# Shaping a minibinder against a helix-turn-helix protein

The target is a helix-turn-helix domain-containing protein, and the sequence used here may represent just one domain of it.

Target sequence: MEEIMNDKWIGIDEAAEYLGIKTVTLRSWIRNGKEDLPAQKIGKQWKFKISELDEWVKSGKSAD

The binding site combines a hydrophobic patch on the target's helices with charged side chains and exposed loop backbone around it. An 88-residue minibinder meets this surface with its second and third helices.

Starting binder: NNNSLLGGGTPEERLREAEDNLDINTTTAIVITRHLFRLIIREGIKAIRTGSREAIREFIKLVRRAPGIIRRLLEKVARAARAVAAAQ

Folding the sequences together gives this model.
């Protein structure tokens, strides 16, 4: 069985690593309401999808 | 700073806020630009490996979009830098 789906929910540490930033930087983006950052709060934890991060960058929304 | 106005009203606090904002915008521009190039490389490799018209179109679309995205990131950095100068 292939676990090749890139749409798994990942935590904030994995998301920061994927973007090549420190976790504190990603927390700062969330806290400051960076435009359209695809972060979702599930329970008390921030969760991300790699596909949504990539689309956020490719669409230019990260530059808003 | 017993005499500062609440809400960061002192000249030193305003300058520090401007410098922090410049740092945030500069970091964002660097990180997002780097990730954008990683995606361009990924799409280019996919287009070469598959030869498909769809993959080639997606690669070209991203390459054409990238300068505008980078320009907007740099415009935010420039605005932040001017705000630092104004706060001095």
């Amino acid at each position: 069985m292939e676990e090749i789906m890139n749409d798994k929910w990942i935590g904030i540490d994995e998301a920061a690593e994927y973007l090549g930033i420190k976790t504190v930087t990603l927390r700062s983006w969330i806290r400051n309401g960076k435009e359209d950052l695809p972060a979702q709060k599930i329970g008390k934890q921030w969760k991300f999808k790699i596909s949504e991060l990539d689309e956020w960058v490719k669409s230019g929304k990260s530059a808003d | 700073n017993n005499n500062s106005l609440l809400g960061g009203g002192t000249p030193e606090e305003r300058l520090r806020e401007a410098e922090d904002n410049l740092d945030i915008n500069t970091t964002t521009a660097i990180v997002i630009t780097r990730h954008l190039f990683r995606l361009i490389i990924r799409e280019g490799i996919k287009a070469i490996r598959t030869g498909s018209r769809e993959a080639i179109r997606e690669f070209i679309k991203l390459v054409r979009r990238a300068p505008g995205i980078i320009r907007r990131l740099l415009e935010k950095v420039a605005r932040a830098a001017r705000a630092v100068a104004a706060a001095q």

Nothing here is measured in a laboratory: both the structures and the effects on binding are computed. Each variant is built from the best design so far, called the parent, and compared with it. Changes are always in the binder.

## The hydrophobic patch

What does Ile24Val/Ile32Thr do on helix 2? Binder Ile24 only grazes target Ser28 and Asn32, while binder Ile32 nestles among target Trp29, Trp56, Val57 and Ser62.

Result: Computed binding goes down sharply, and the parent stays. No reliable binding pose emerges. Placing a smaller, polar threonine in the hydrophobic patch is a plausible cause, but the two changes are not tested separately.

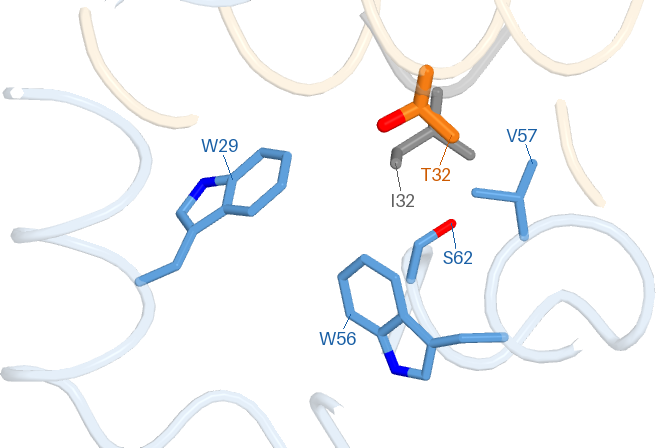
Ile32Thr beside target Trp29, Trp56, Val57 and Ser62, with the old side chain in gray, the new one in orange and target residues in blue. Throughout, dashed lines are the polar contacts of just the one model drawn; the discussion ignores those that don't recur across predictions.

## Helix 3 and the target's C-terminal end

How does Arg65Lys fare? The binder's arginine, on helix 3, donates a hydrogen bond to the backbone of target Lys58.

Result: The change is predicted to be harmless, but brings no gain and is not kept. Lysine makes the same bond, which suggests that either long, flexible donor can do this job.

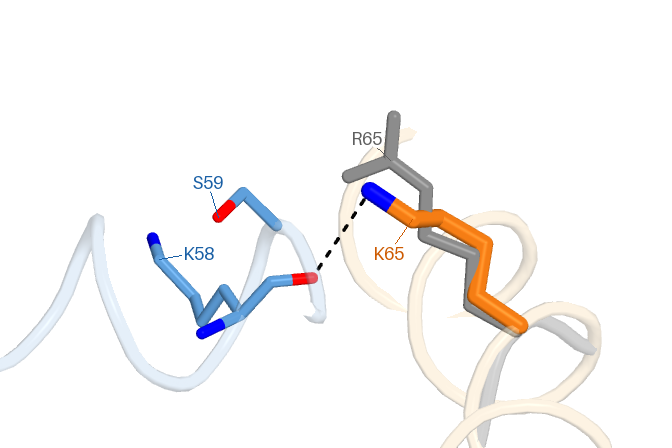
Arg65Lys with target Lys58 and Ser59.

What about the pair Arg65Lys/Leu73Glu? Binder Arg65 bonds to the backbone of target Lys58, and binder Leu73, two turns along the helix, rests against target Ala63.

Result: The pair is predicted to improve binding, and this variant becomes the parent. Binder Lys65 keeps the backbone bond, while Glu73 stays against target Ala63 and adds hydrogen bonds to its backbone and to target Ser62. Since Arg65Lys alone makes little difference, the glutamate probably supplies the gain, satisfying polar groups that leucine can only cover.

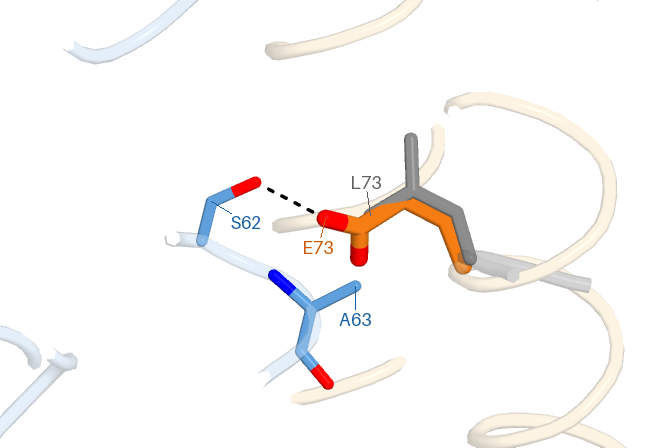
Leu73Glu with target Ser62 and Ala63.

What follows from Leu62Val/Arg72Glu? Binder Leu62 leans on target Lys58. Binder Arg72 bonds to the backbone of target Gly60, touches target Ala63 and forms a salt bridge with target Asp64.

Result: This variant is expected to be a much weaker binder and is dropped. It cannot be placed on the target with confidence. Glutamate may repel target Asp64, and the shorter valine may lose packing, but their shares of the loss are unknown.

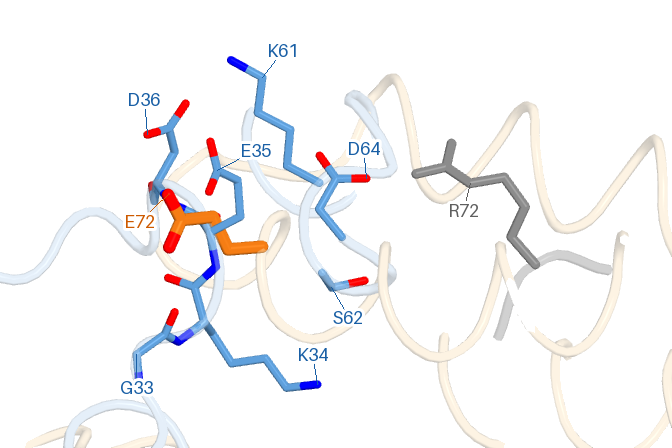
Arg72Glu, overlaid on the parent's pose, with target residues including Lys34, Glu35, Asp36, Lys61, Ser62 and Asp64.

And Arg72Thr on its own? This puts a short, neutral side chain where the binder's arginine reaches target Gly60, Ala63 and Asp64.

Result: The change is predicted to impair binding severely, so arginine stays. Threonine still touches target Ala63, but makes neither the backbone hydrogen bond nor the salt bridge. Avoiding a negative charge is apparently not enough: the position seems to need arginine's reach and polar contacts.

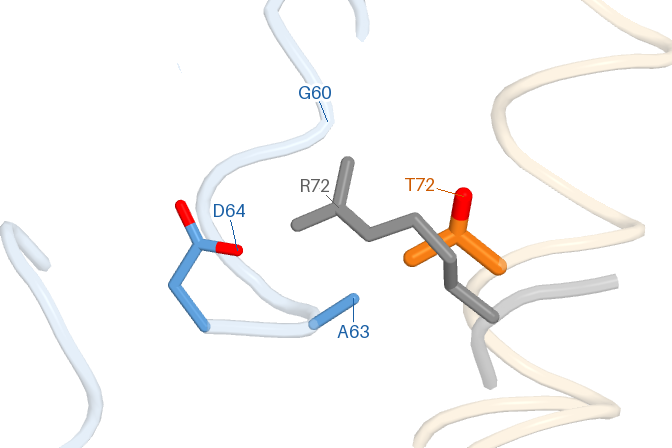
Arg72Thr with target Gly60, Ala63 and Asp64.

## Helix 2 beside target Gly20 and Trp29

What happens with Arg34Ala? Binder Arg34 lies against Gly20, in a target loop, and hydrogen-bonds to its backbone.

Result: Computed binding goes down steeply, and the change is discarded. Alanine has no lasting contact with the target. Glycine leaves its backbone accessible to a long donor, and a methyl group presumably can neither span that gap nor replace the bond.

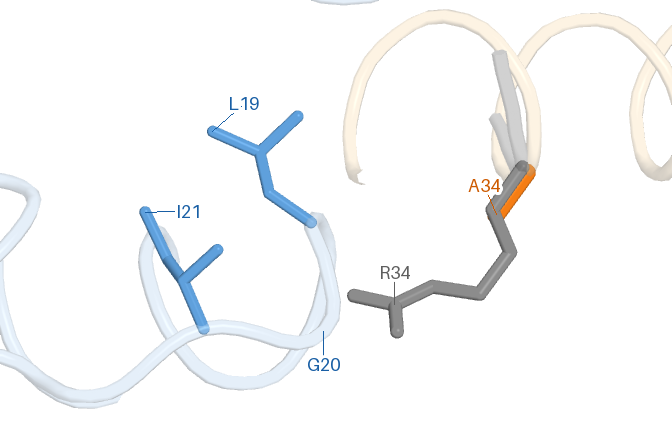
Arg34Ala with target Leu19, Gly20 and Ile21.

How does the interface respond to Ile24Thr/Thr28Pro? Binder Ile24 brushes target Ser28 and Asn32, while binder Thr28 both sits against target Trp29 and hydrogen-bonds to it.

Result: The pair is predicted to be very harmful, leaving the parent in place. There is no dependable model of the complex. Proline lacks threonine's hydroxyl and tends to disrupt helices, making it a natural suspect, though the change at position 24 may contribute.

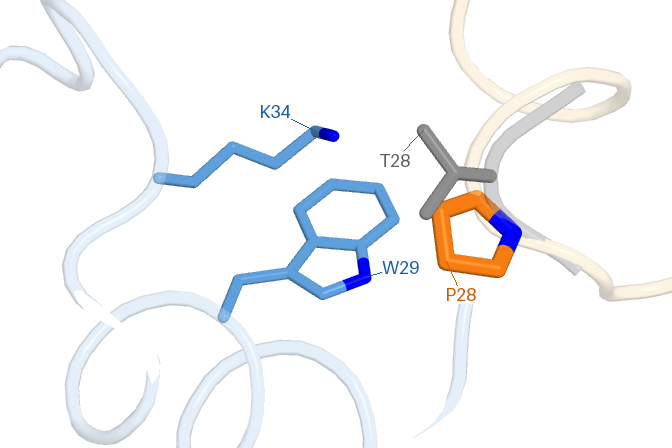
Thr28Pro with target Trp29 and Lys34.

## Hydrogen bonds to the target's helices

What does Lys65Tyr do? The lysine on binder helix 3 hydrogen-bonds to the backbone of target Lys58.

Result: Tyrosine is predicted to diminish binding and is not adopted. It finds no steady partner on the target. Arginine and lysine both make the backbone bond, so the likely problem is geometry: a rigid ring has fewer ways to aim its donor group.

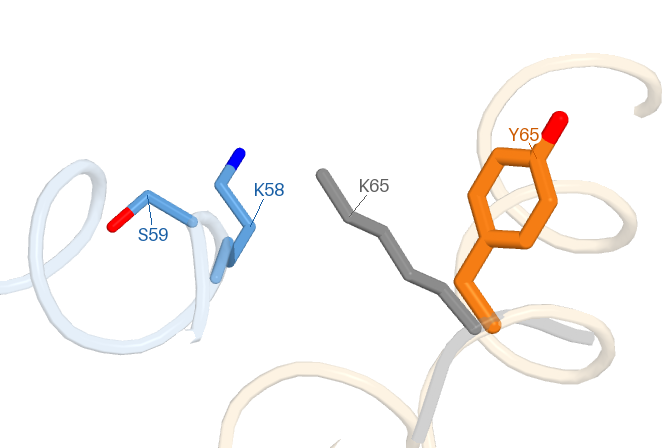
Lys65Tyr with target Lys58 and Ser59.

What comes of Thr28Val/His35Gln on helix 2? Binder Thr28 touches and bonds to target Trp29. Binder His35 fits against target Tyr18, Leu19 and Val57 and hydrogen-bonds to target Asp54.

Result: The variant is expected to be a weaker binder, and the parent stands. Valine contacts target Trp29 and Trp56 but has no hydroxyl to bond with. Glutamine keeps target Leu19 and Val57, trading the Asp54 bond for one to the backbone of target Tyr18. Other contacts come and go, with binder Lys65 losing its backbone bond. Giving up the original hydrogen bonds may outweigh the new contacts, but neither change can be blamed alone.

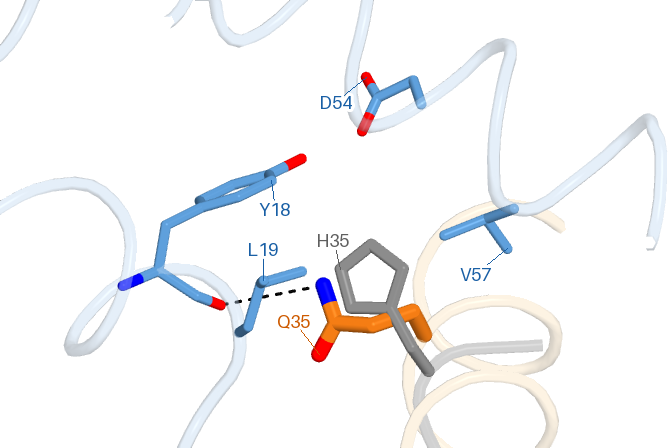
His35Gln with target Tyr18, Leu19, Asp54 and Val57.

## Side-chain shape around target Trp29

How does Ile24Phe fare? Binder Ile24 sits at the edge of the interface, in glancing contact with target Ser28 and Asn32.

Result: Computed binding is essentially unchanged, so isoleucine remains. The larger ring lies against target Ser28, Trp29, Asn32 and Lys34. The contacts do not explain why this extra packing brings no benefit.

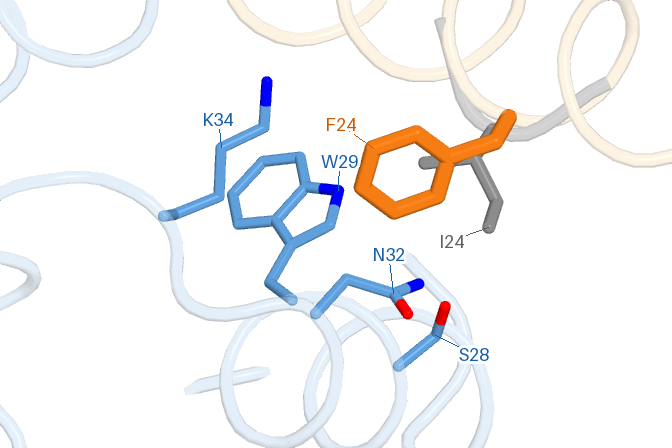
Ile24Phe with target Ser28, Trp29, Asn32 and Lys34.

What is the effect of Ile32Leu/Ile69Met? In this parent, binder Ile32 meets target Trp56, Val57 and Ser62, while Ile69 on binder helix 3 covers target Lys58 and Gly60.

Result: Together they are predicted to impair binding greatly, and neither is kept. The binder has no well-defined pose on the target. Both replacements are hydrophobic, so isoleucine's particular shape, branched close to the backbone, probably matters at one or both positions.

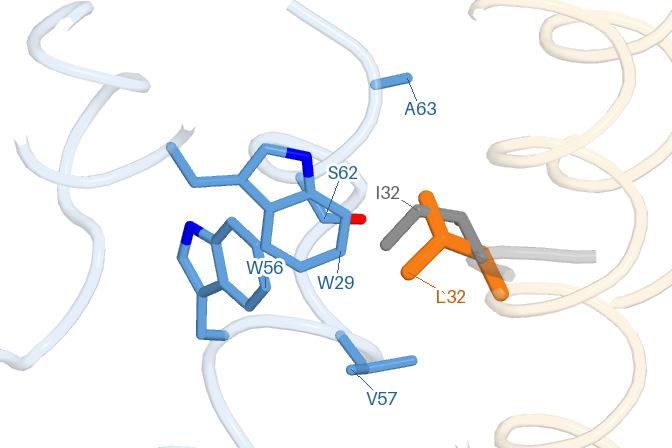
Ile32Leu with target Trp29, Trp56, Val57, Ser62 and Ala63.

## The target's loops and charged rim

What happens with Glu73Gln? Binder Glu73 hydrogen-bonds to target Ser62 and to the backbone of target Ala63, against which it also rests.

Result: Computed binding goes down, and glutamate stays. Glutamine retains the target Ser62 bond and Ala63 contact but misses the backbone bond. Next door, binder Arg72 loses its contact with target Ala63 and its salt bridge to target Asp64. Glutamate's two acceptor oxygens may hold this tail in place better than either glutamine or leucine can.

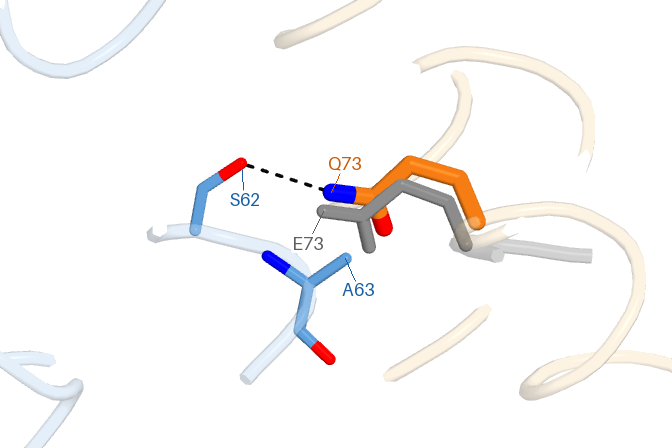
Glu73Gln with target Ser62 and Ala63.

What does Val31Gly do? Val31, on binder helix 2, presses against target Ile21 and Trp29.

Result: Glycine is predicted to boost binding and is carried into the new parent. It only skims target Leu19, Gly20 and Ile21. Elsewhere, binder Lys65 gains a bond to the backbone of target Ser59, and binder Ile32 loses touch with target Trp56. The local contacts do not explain the gain, and glycine usually destabilizes helices. Perhaps removing the side chain lets the binder settle differently.

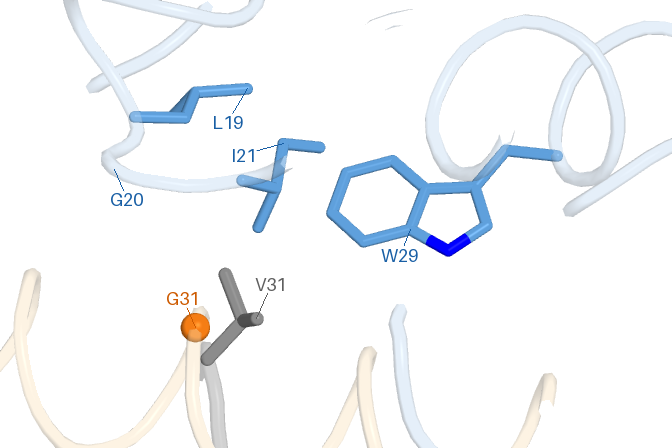
Val31Gly with target Leu19, Gly20, Ile21 and Trp29.

How about the charge reversal Arg42Glu? Binder Arg42, farther along helix 2, hydrogen-bonds to target Tyr18 and forms a salt bridge with target Asp54.

Result: The change is predicted to be roughly neutral and is not taken forward. Glutamate makes no persistent target contact. This salt bridge appears to be worth little overall, possibly because water competes well for both partners.

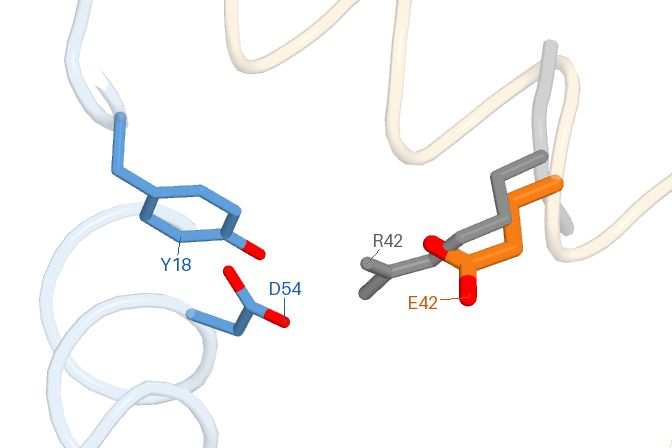
Arg42Glu with target Tyr18 and Asp54.

## Helix 2 along target Tyr18 to Thr25

What comes of Thr27Asp? Binder Thr27 makes only faint contact with target Thr25.

Result: Computed binding goes up, making this variant the parent. Aspartate tucks against target Ile21, Lys22 and Thr25, with hydrogen bonds to the Lys22 backbone and to Thr25. Binder Ile24 now meets target Val24 and Thr25, and binder Lys76 bonds to the backbone of target Ser62, although binder Arg42 loses its bond to target Tyr18. The likely benefit is a well-placed acceptor where the target's loop runs into a helix.

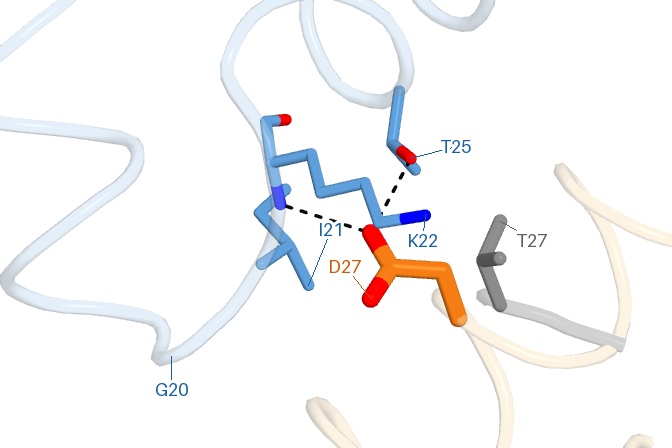
Thr27Asp with target Gly20, Ile21, Lys22 and Thr25.

What is the effect of His35Leu? The binder's histidine contacts target Tyr18, Leu19 and Val57 and bonds to target Asp54.

Result: The variant is expected to bind about as well as the parent, which is retained. Leucine keeps target Tyr18 and Val57 but loses the other two partners, and binder Ile24 and Ile32 each shed some packing. Hydrophobic contact may make up for the missing hydrogen bond. Losing the bond to target Asp54 is thus unlikely to explain the Thr28Val/His35Gln result by itself.

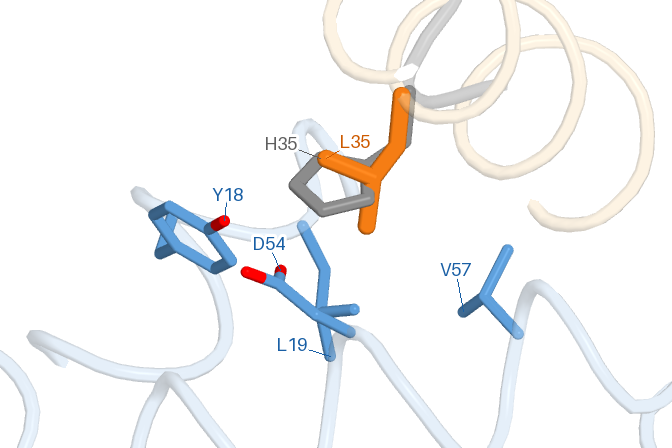
His35Leu with target Tyr18, Leu19, Asp54 and Val57.

How does Asp27Asn compare? Binder Asp27 lies against target Ile21, Lys22 and Thr25, hydrogen-bonding to the latter two.

Result: Computed binding holds steady, and the parent keeps aspartate. Asparagine reproduces the packing and the hydrogen bonds. Despite the nearby target lysine, shape and an acceptor oxygen seem to matter more here than negative charge.

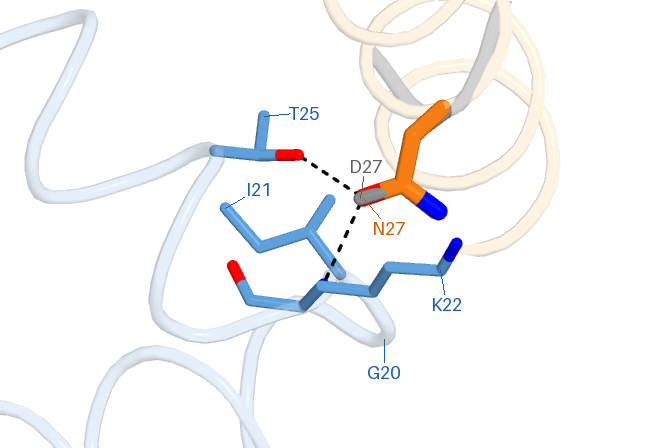
Asp27Asn with target Gly20, Ile21, Lys22 and Thr25.

What happens with Asp27Thr/His35Leu? Binder Asp27 engages target Ile21, Lys22 and Thr25, while binder His35 engages target Tyr18, Leu19, Asp54 and Val57.

Result: The pair is predicted to diminish binding greatly and is set aside. Leucine again meets target Tyr18 and Val57, but threonine merely grazes target Gly20 and Ile21. Binder Ile24 loses its packing, and a new salt bridge from binder Asp23 to target Lys22 does not compensate. Because His35Leu alone is tolerated, losing aspartate is probably the main cause, though the two changes may compound each other.

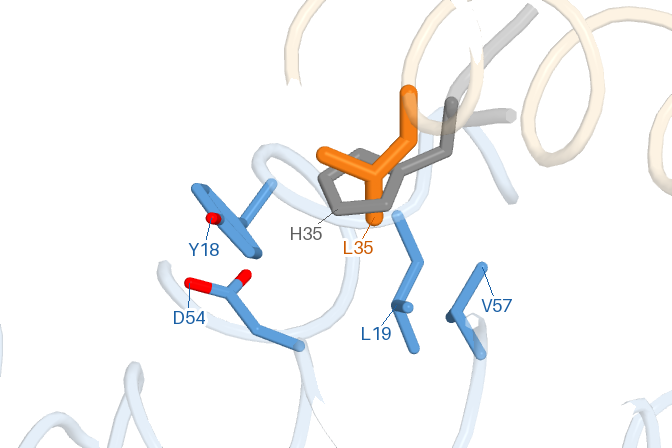
His35Leu, as part of Asp27Thr/His35Leu, with target Tyr18, Leu19, Asp54 and Val57.

## The whole interface

The best design carries Thr27Asp/Val31Gly/Arg65Lys/Leu73Glu. It is expected to be a much stronger binder than the starting design, and its interface is modelled with confidence.

Final binder: NNNSLLGGGTPEERLREAEDNLDINTDTAIGITRHLFRLIIREGIKAIRTGSREAIREFIKLVRKAPGIIRRELEKVARAARAVAAAQ

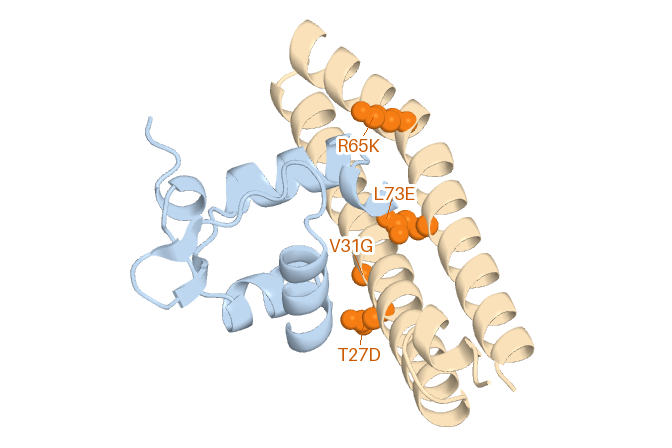
The final complex, with the target in pale blue, the binder in pale orange and side chains that differ from the start as orange spheres.

The predictions favor a hydrophobic center flanked by hydrogen bonds to the target's backbone. On binder helix 2, Ile32, Leu36 and Leu39 gather around target Val57, although the two leucines are untested. Binder Thr28 bonds to target Trp29, and position 35 accepts histidine or leucine. Toward the target's loop, the binder does best with aspartate or asparagine at 27 and glycine rather than valine at 31. Arginine is strongly preferred to alanine at binder position 34, even though it is not among the final design's steady contacts.

On binder helix 3, the favored residues are a flexible donor, lysine or arginine, at 65, arginine at 72 to reach target Asp64, and glutamate at 73 to bond with target Ser62 and Ala63. There is more freedom at the ends of the helix 2 contact surface, where the binder tolerates phenylalanine at 24 and glutamate at 42.

The predictions argue against short replacements for binder Arg34 or Arg72, tyrosine at 65 and glutamine at 73. With less certainty, because the evidence comes from paired changes, they also discourage proline or valine at 28 and reshaping binder Ile32, Leu62 or Ile69.